# A minibinder on the tail of a leucine-rich repeat protein

The surface covered by this 64-residue minibinder lay at the C-terminal end of a leucine-rich repeat protein from Flavobacterium. There a largely hydrophobic loop ran into a short strand whose backbone was available for pairing. All structures and changes in binding described here were computed, not measured.

Target sequence: MKLQIKLFIFMLCSLITQAQEPVYQKDKVTFYNLKDALKNPFQVKTLHLTGSNESLQNIDFSVFKNLEFLSLKEGHLDEIPQGITQLKSLKVLDLSGNNFKKLPTHFKNLKRLHELYLNEDKNLQLNEAFSILAEMPNLKYLHLENDNLDTLPNSINKLKFIEKLYLNNNHFKEIPNLQSLDHLIYLDLKDNQIQPEVIDMRNLNFGFKINF

Starting binder sequence: MKVTRRLLTIEKVPIPDSPDNPYEVAYVMVYEETDDDTGEEKIVAYLVRRRKDTGEVETTEIEV

Backbone model:
Amino acid sequence: MKLQIKLFIFMLCSLITQAQEPVYQKDKVTFYNLKDALKNPFQVKTLHLTGSNESLQNIDFSVFKNLEFLSLKEGHLDEIPQGITQLKSLKVLDLSGNNFKKLPTHFKNLKRLHELYLNEDKNLQLNEAFSILAEMPNLKYLHLENDNLDTLPNSINKLKFIEKLYLNNNHFKEIPNLQSLDHLIYLDLKDNQIQPEVIDMRNLNFGFKINF
Amino acid sequence: MKVTRRLLTIEKVPIPDSPDNPYEVAYVMVYEETDDDTGEEKIVAYLVRRRKDTGEVETTEIEV
């Protein structure tokens, strides 16, 4: 009787600890590591791979046929991983905190890409990048936060479809001339060097909202 | 009393579609004001309108 009670309590405690694994029940389409995502690649719609992981450069991301959201944030990557440009369902891509010098030419094949994060990508050659992004009519939201910018290349004016532009945490001293961007509705300039006293309201001629 | 103002937003607002309207463009400018003595913060907004005939700017405080 005394031993049977101890075995019963041990078995009950073991069942309780094994029942405390709710993560597998929470969301079947969102993943935070490659190991779990690769078990069923067609199931993956959202993949968060924040941080440097050298295995990212050895994976063909095209296996994630239904991927809609991908974060490679803080990956310290020198190049876009293989297969990214084949992600036909991709709507949001976060490339922040990497060492990319350029976007590949086939980046324009991301036909459904709606939002792109290029924050803390201080090595990226923006003039060439914007020429590629200009061929992506579904790209509406562009993030260039904390990129050590004080100006934008004139190629920004080729991004005719952009609706929101985020320039937070840069070194702008004046509002960039973006009046040729007919679809722009929001410009974020928070944490820049723009002094409100130098804004000349007699010459103010833009239709978008500015956040400071 | 001294206040410190921090500009938060500028937004273009619609103006009346009327030949009698004297303005060509209007903006709302929103600030955060801090009372330098008490540290109290409040949001204030200004309607900023530019005249068609002179290019002069008229600024009116509005209710937030």

The binder's first strand paired with the target through backbone hydrogen bonds, L8 to target F212 and I10 to target I210. Alongside, L7 and I10 covered hydrophobic side chains, while T9 and E11 lay against target K209. From the other strands, Y27, M29, V48 and V57 gathered around target M201, and Y27 and R50 hydrogen-bonded to the loop's backbone.

Each variant was made from the best design so far, called the template. All mutations were in the binder, and residues with three-digit numbers belong to the target.

## The paired strand

The first variant carried T9W and E56W; relative to the template, predicted binding deteriorated. W9 rested on K209 as threonine had, and position 56 remained out of steady contact, so neither large ring found a new partner. Y27 gained F206 but left M201, and L7 left P196, suggesting a less favorable seating.

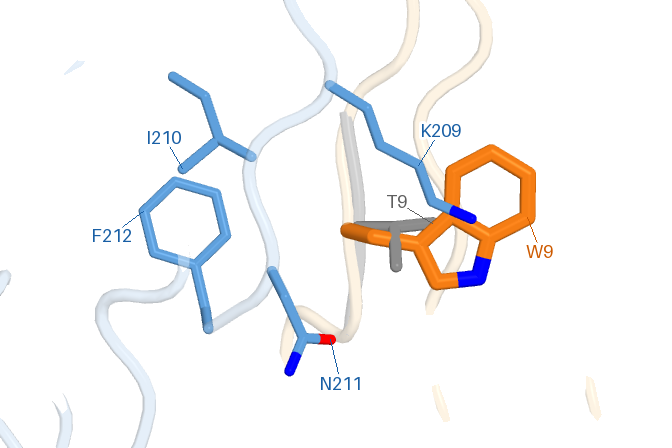
T9W beside target K209 to F212, with the old side chain gray, the new one orange and target residues blue. Dashes in these pictures mark polar contacts in a single prediction; the text counts only contacts that most of the models share.

The E11T, E56I variant was predicted to bind far less strongly than the template. It could not be placed reliably on the target. E11 had lain against K209, so removing a negative charge beside that lysine was a plausible cause, although E56I may have contributed.

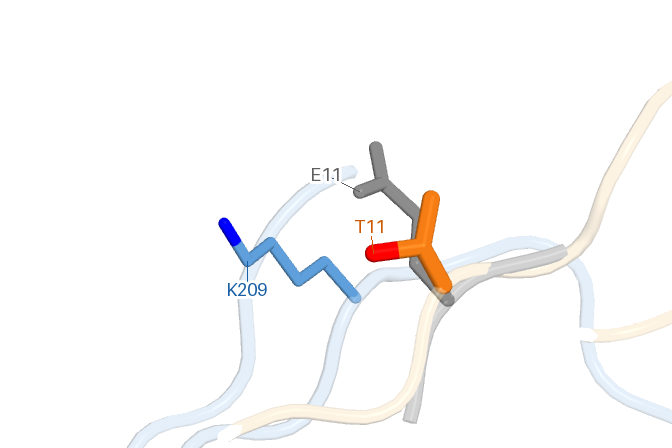
E11T near target K209, with the variant overlaid on the template's pose.

Taken together, E11M and V48M appeared in the model to disfavor binding strongly. The original side chains had touched K209 and M201 respectively, but no dependable arrangement emerged for their replacements. Methionine offered glutamate's reach without its charge, and at position 48 it displaced a β-branched residue well suited to a strand.

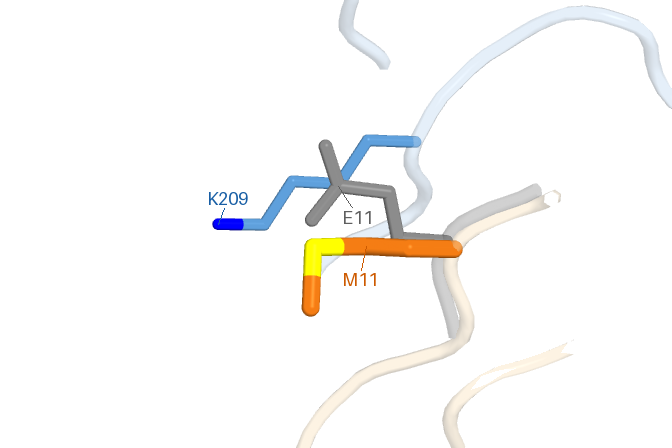
E11M and target K209.

With L7F and I10L, predicted binding deteriorated sharply. L7 had covered P196 and F212, and I10 had met I199, F206 and F212; the variant's position was uncertain. Both replacements were hydrophobic, which suggested that shape also mattered at one or both sites.

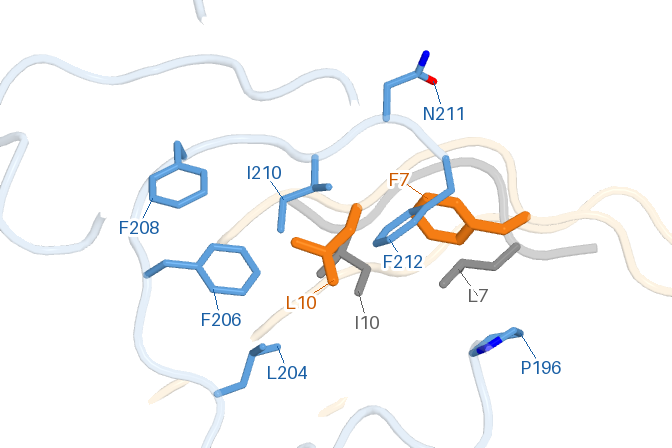
L7F and I10L overlaid on the template's pose, near target P196, F206, I210 and F212.

The L8A, E11D variant was expected to bind about as strongly as the template, which was retained. A8 kept the hydrogen bond to F212, a backbone interaction that did not require leucine. D11 preserved both the negative charge and the contact with K209. New contacts from R6 to the F212 backbone and from Y27 to F206 brought no clear benefit.

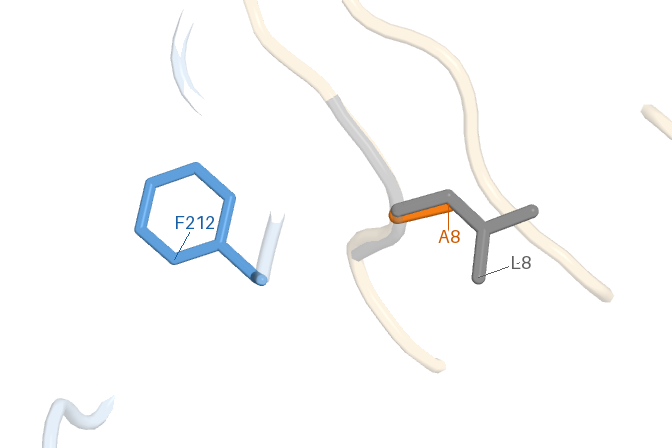
L8A opposite target F212.

## The first strand and its neighbors in the sheet

As a pair, T9S and V30L favored predicted binding, and this variant became the template. Threonine had leaned on K209, whereas the smaller serine only grazed K209, I210 and F212. Position 30 had no steady target contact before or after. Y27 gained packing against F206, but it had also done so in variants that did not improve, so the contacts left the gain unexplained.

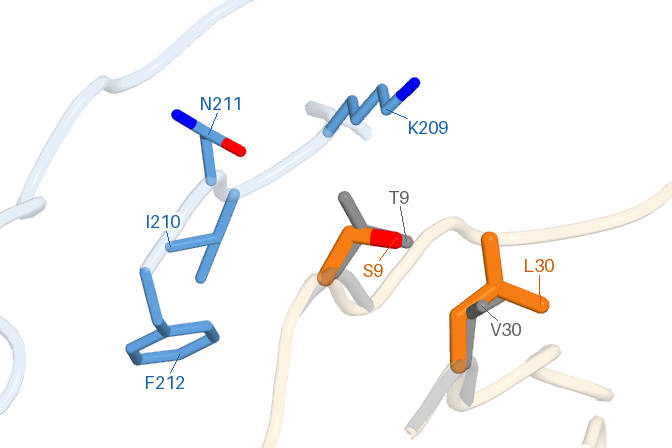
T9S and V30L, with target K209 to F212.

For R6Y with E11W, modelled binding fell steeply. Position 6 lost its faint contact with F212, while W11 still lay on K209 and S9 gained a hydrogen bond to the I210 backbone. As with threonine and methionine at position 11, the missing charge may have mattered: touching the lysine was apparently insufficient.

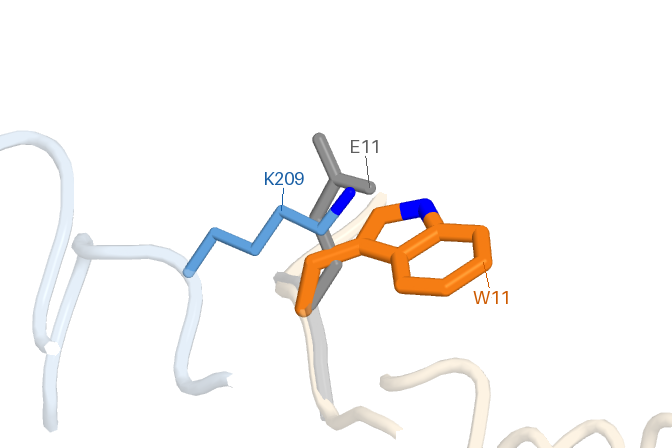
E11W beside target K209.

The L7Y, M29I variant was computed to bind less strongly than the template. Y7 retained P196 and F212, added I194, Q195 and I199, and hydrogen-bonded to the P196 backbone. I29 still touched M201, but Y27 lost its packing there and R50 its bond to that residue's backbone. Broader coverage at one site may have come at the expense of another.

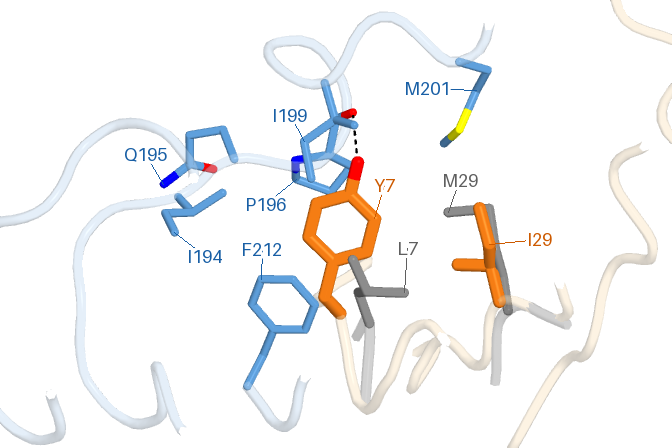
L7Y and M29I among target I194, Q195, P196, I199, M201 and F212.

In combination, L7V, S9Y and V57W weighed heavily against predicted binding. No trustworthy complex was obtained. The mutations shortened the side chain covering P196 and F212 and put large rings where small residues had faced the target's strand and its M201 and R202; any of these could have spoiled the fit.

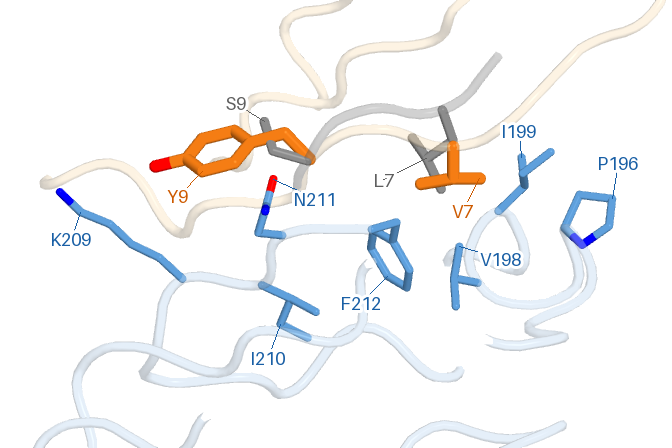
L7V and S9Y near target P196, I199, K209 and F212.

With S9T, I43T and V57I, predicted binding persisted essentially unchanged, and the template stayed. T9 regained its contact with K209, I57 touched M201 and R202 as valine had, and position 43 made no steady contact. E11 formed a salt bridge with K209, without a net advantage for the variant.

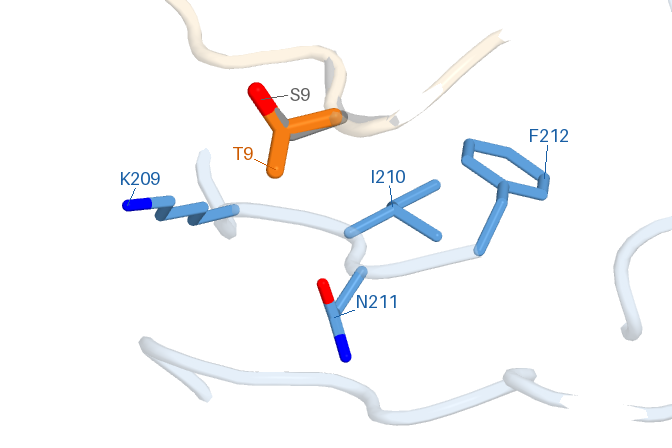
S9T alongside target K209 to F212.

The I10L, G55W variant was predicted to bind more weakly than the template. L10 kept the backbone bond to I210 and the contact with F206, but exchanged I199 and F212 for M201. W55, like glycine, merely brushed R202. Moving the side-chain branch outward at position 10 may have suited this hydrophobic cluster less well, though replacing a flexible glycine could also have carried a cost.

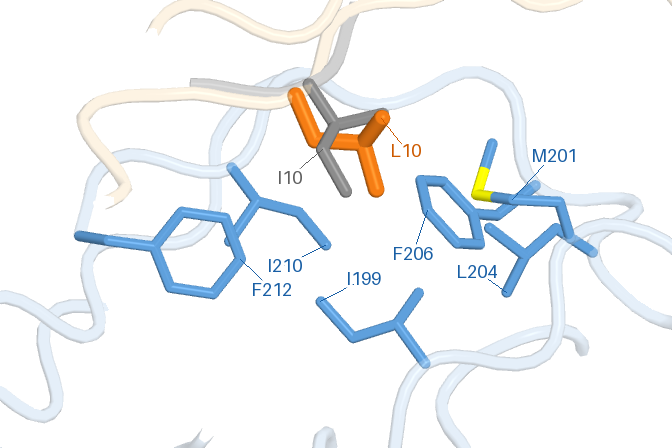
I10L among target I199, M201, F206, I210 and F212.

Taken as a set, L7V, L8N and E11P appeared highly unfavorable to modelled binding. The binder no longer had a well-defined placement. All three mutations lay in the strand that had contacted P196, K209 and F212, and proline, uncharged and lacking a backbone NH, could have disturbed both the sheet and the attraction to the lysine.

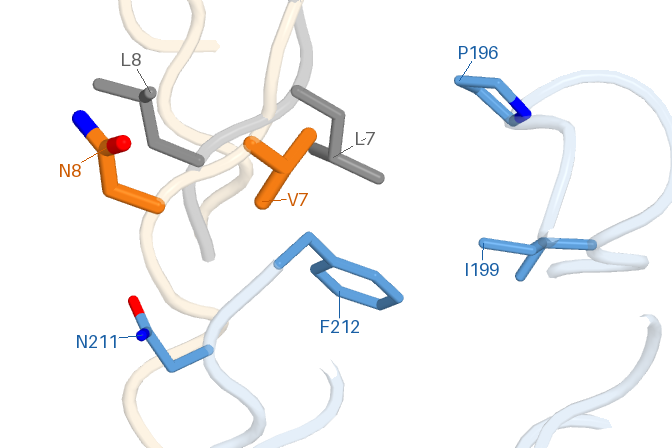
L7V and L8N superimposed on the template's pose, near target P196, I199, N211 and F212.

## The loop around target M201

For M29F with Y46K, predicted binding improved, and both mutations entered the template. Methionine had touched only M201, whereas F29 spanned I199, M201 and L204. K46 just reached M201, where tyrosine had made no steady contact. Y27 lost its M201 packing and its bond to the L204 backbone, and R50 its bond to the M201 backbone. Wider hydrophobic coverage may have compensated, but the lysine's share was not isolated.

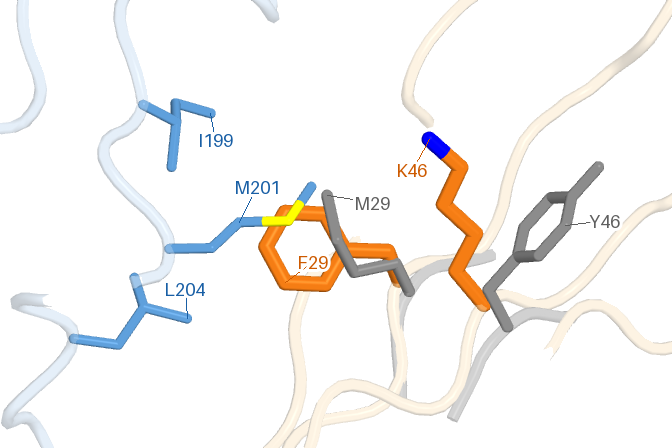
M29F and Y46K facing target I199, M201 and L204.

The L7E, L8R, Y27P variant was expected to bind much less strongly than the template. Its position on the target was unresolved. Glutamate brought charge to a site that had faced nonpolar P196 and F212, while proline removed the tyrosine that had rested on L204 and F206 and bonded to the latter's backbone. Both changes were plausible liabilities.

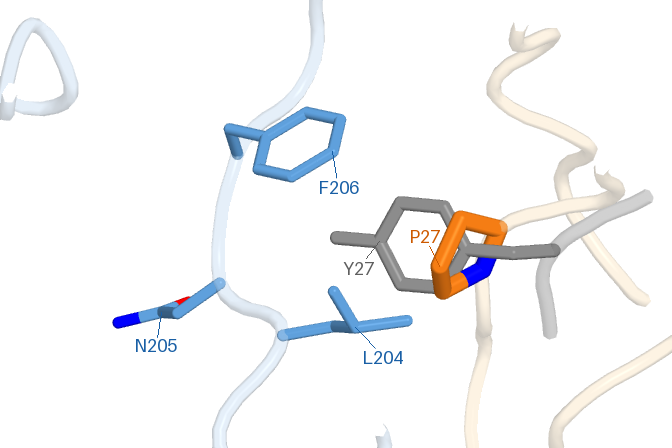
Y27P overlaid on the template's pose, beside target L204, N205 and F206.

Jointly, K12R, F29I and V44I favored computed binding, and the variant became the template. R12 skimmed F206 and G207 as lysine had, position 44 stayed out of steady contact, and I29 retained only M201. Elsewhere, L7 gained I199, K46 settled against M201 and Y27 recovered its bond to the L204 backbone, while R50 lost its bond to R202. The smaller residue may have let its neighbors fit more closely. The result also cautioned against blaming isoleucine alone for the L7Y, M29I setback.

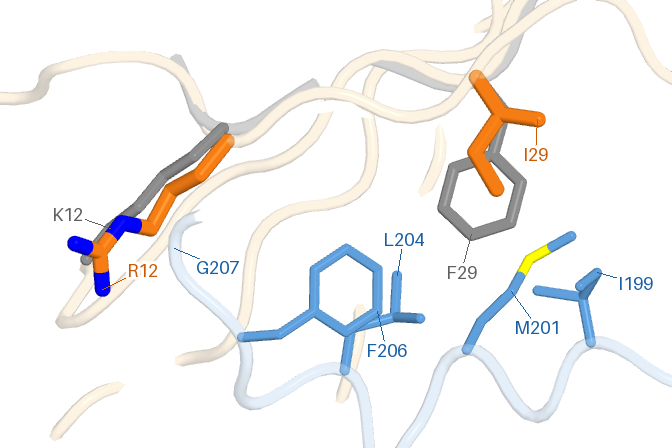
F29I and K12R near target I199, M201, L204, F206 and G207, with the old binder overlaid on the new pose.

## The loop and the target's N-terminal helix

With P14L, Y27E and T60A, predicted binding deteriorated greatly. P14 had rested on target F8 and T60 had grazed target I5, both in the N-terminal helix; neither contact survived. E27 still lay against the loop but bonded only to the F206 backbone, where tyrosine had also engaged L204 and N205. These losses apparently outweighed gains that included an E11 salt bridge to K209.

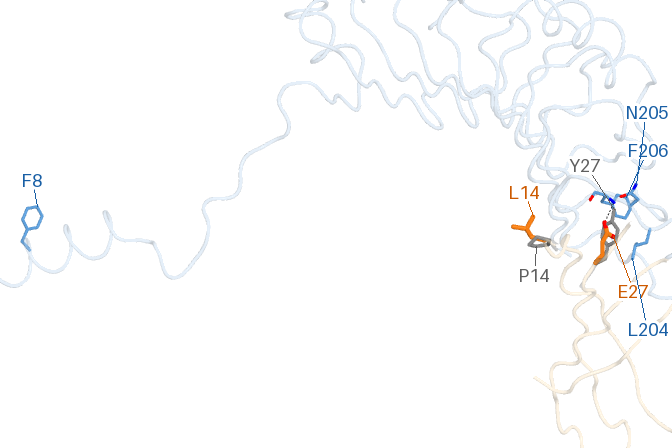
Y27E and P14L with target F8, L204, N205 and F206.

The Y27R, V64A variant was modelled as binding far more weakly than the template. R27 preserved the hydrogen bonds to the loop backbone but no longer packed against F206. A64 lost valine's contact with target C13, and R50 lost its bond to L204. Although E11 gained the salt bridge, polar interactions seemed unable to replace the aromatic ring, the helix contact or both.

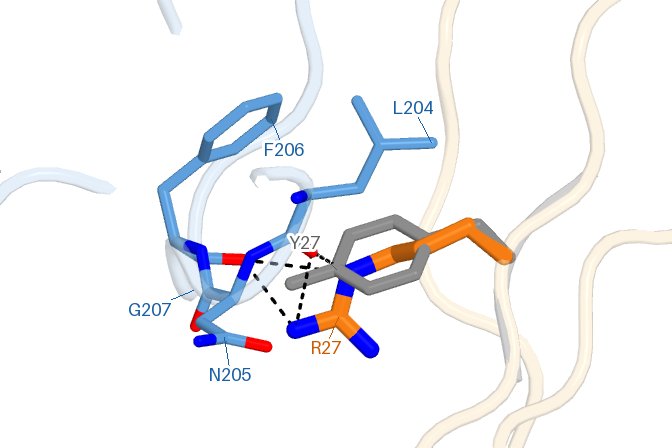
Y27R beside target L204 to G207, with the old binder overlaid on the new pose.

Together, L7P and L47R strongly disfavored predicted binding. P7 still touched P196, I199 and F212, but R47 lost leucine's contact with target I5. Y27 lost its bond to L204 and K46 its packing on M201, while the E11 salt bridge appeared again. Proline within a strand, or a charge facing a hydrophobic helix, could have accounted for the decline.

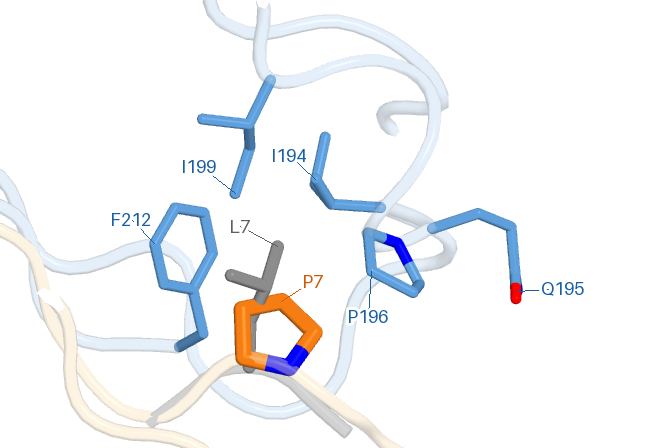
L7P among target I194, Q195, P196, I199 and F212.

## The whole interface

The best design carried T9S, K12R, M29I, V30L, V44I and Y46K relative to the start. It was predicted to bind far better than the starting binder, and its interface was modelled with confidence.

Final binder sequence: MKVTRRLLSIERVPIPDSPDNPYEVAYVILYEETDDDTGEEKIIAKLVRRRKDTGEVETTEIEV

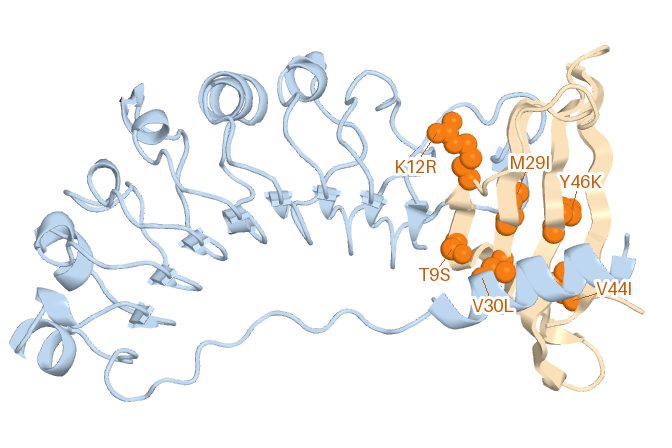
The final complex, with the target pale blue, the binder pale orange and side chains that differ from the start as orange spheres.

The predictions favored a regular first strand, paired to the target through the backbones of positions 8 and 10. They favored leucine at 7 and isoleucine at 10 for the surface formed by P196, I199, F206 and F212, a small residue at 9, and an acidic one at 11 beside K209.

At the target's loop, they favored tyrosine at 27, combining aromatic packing with hydrogen bonds and supported by R50, while I29, K46, V48 and V57 surrounded M201. The target's N-terminal helix was met by nonpolar side chains: binder V13, P14, L30, L47, I62 and V64.

The predictions disfavored prolines in the strands, large rings at 7 or 9, loss of the acid at 11, and charges at 7, 27 or 47. Because every variant combined mutations, each of these preferences remained an inference.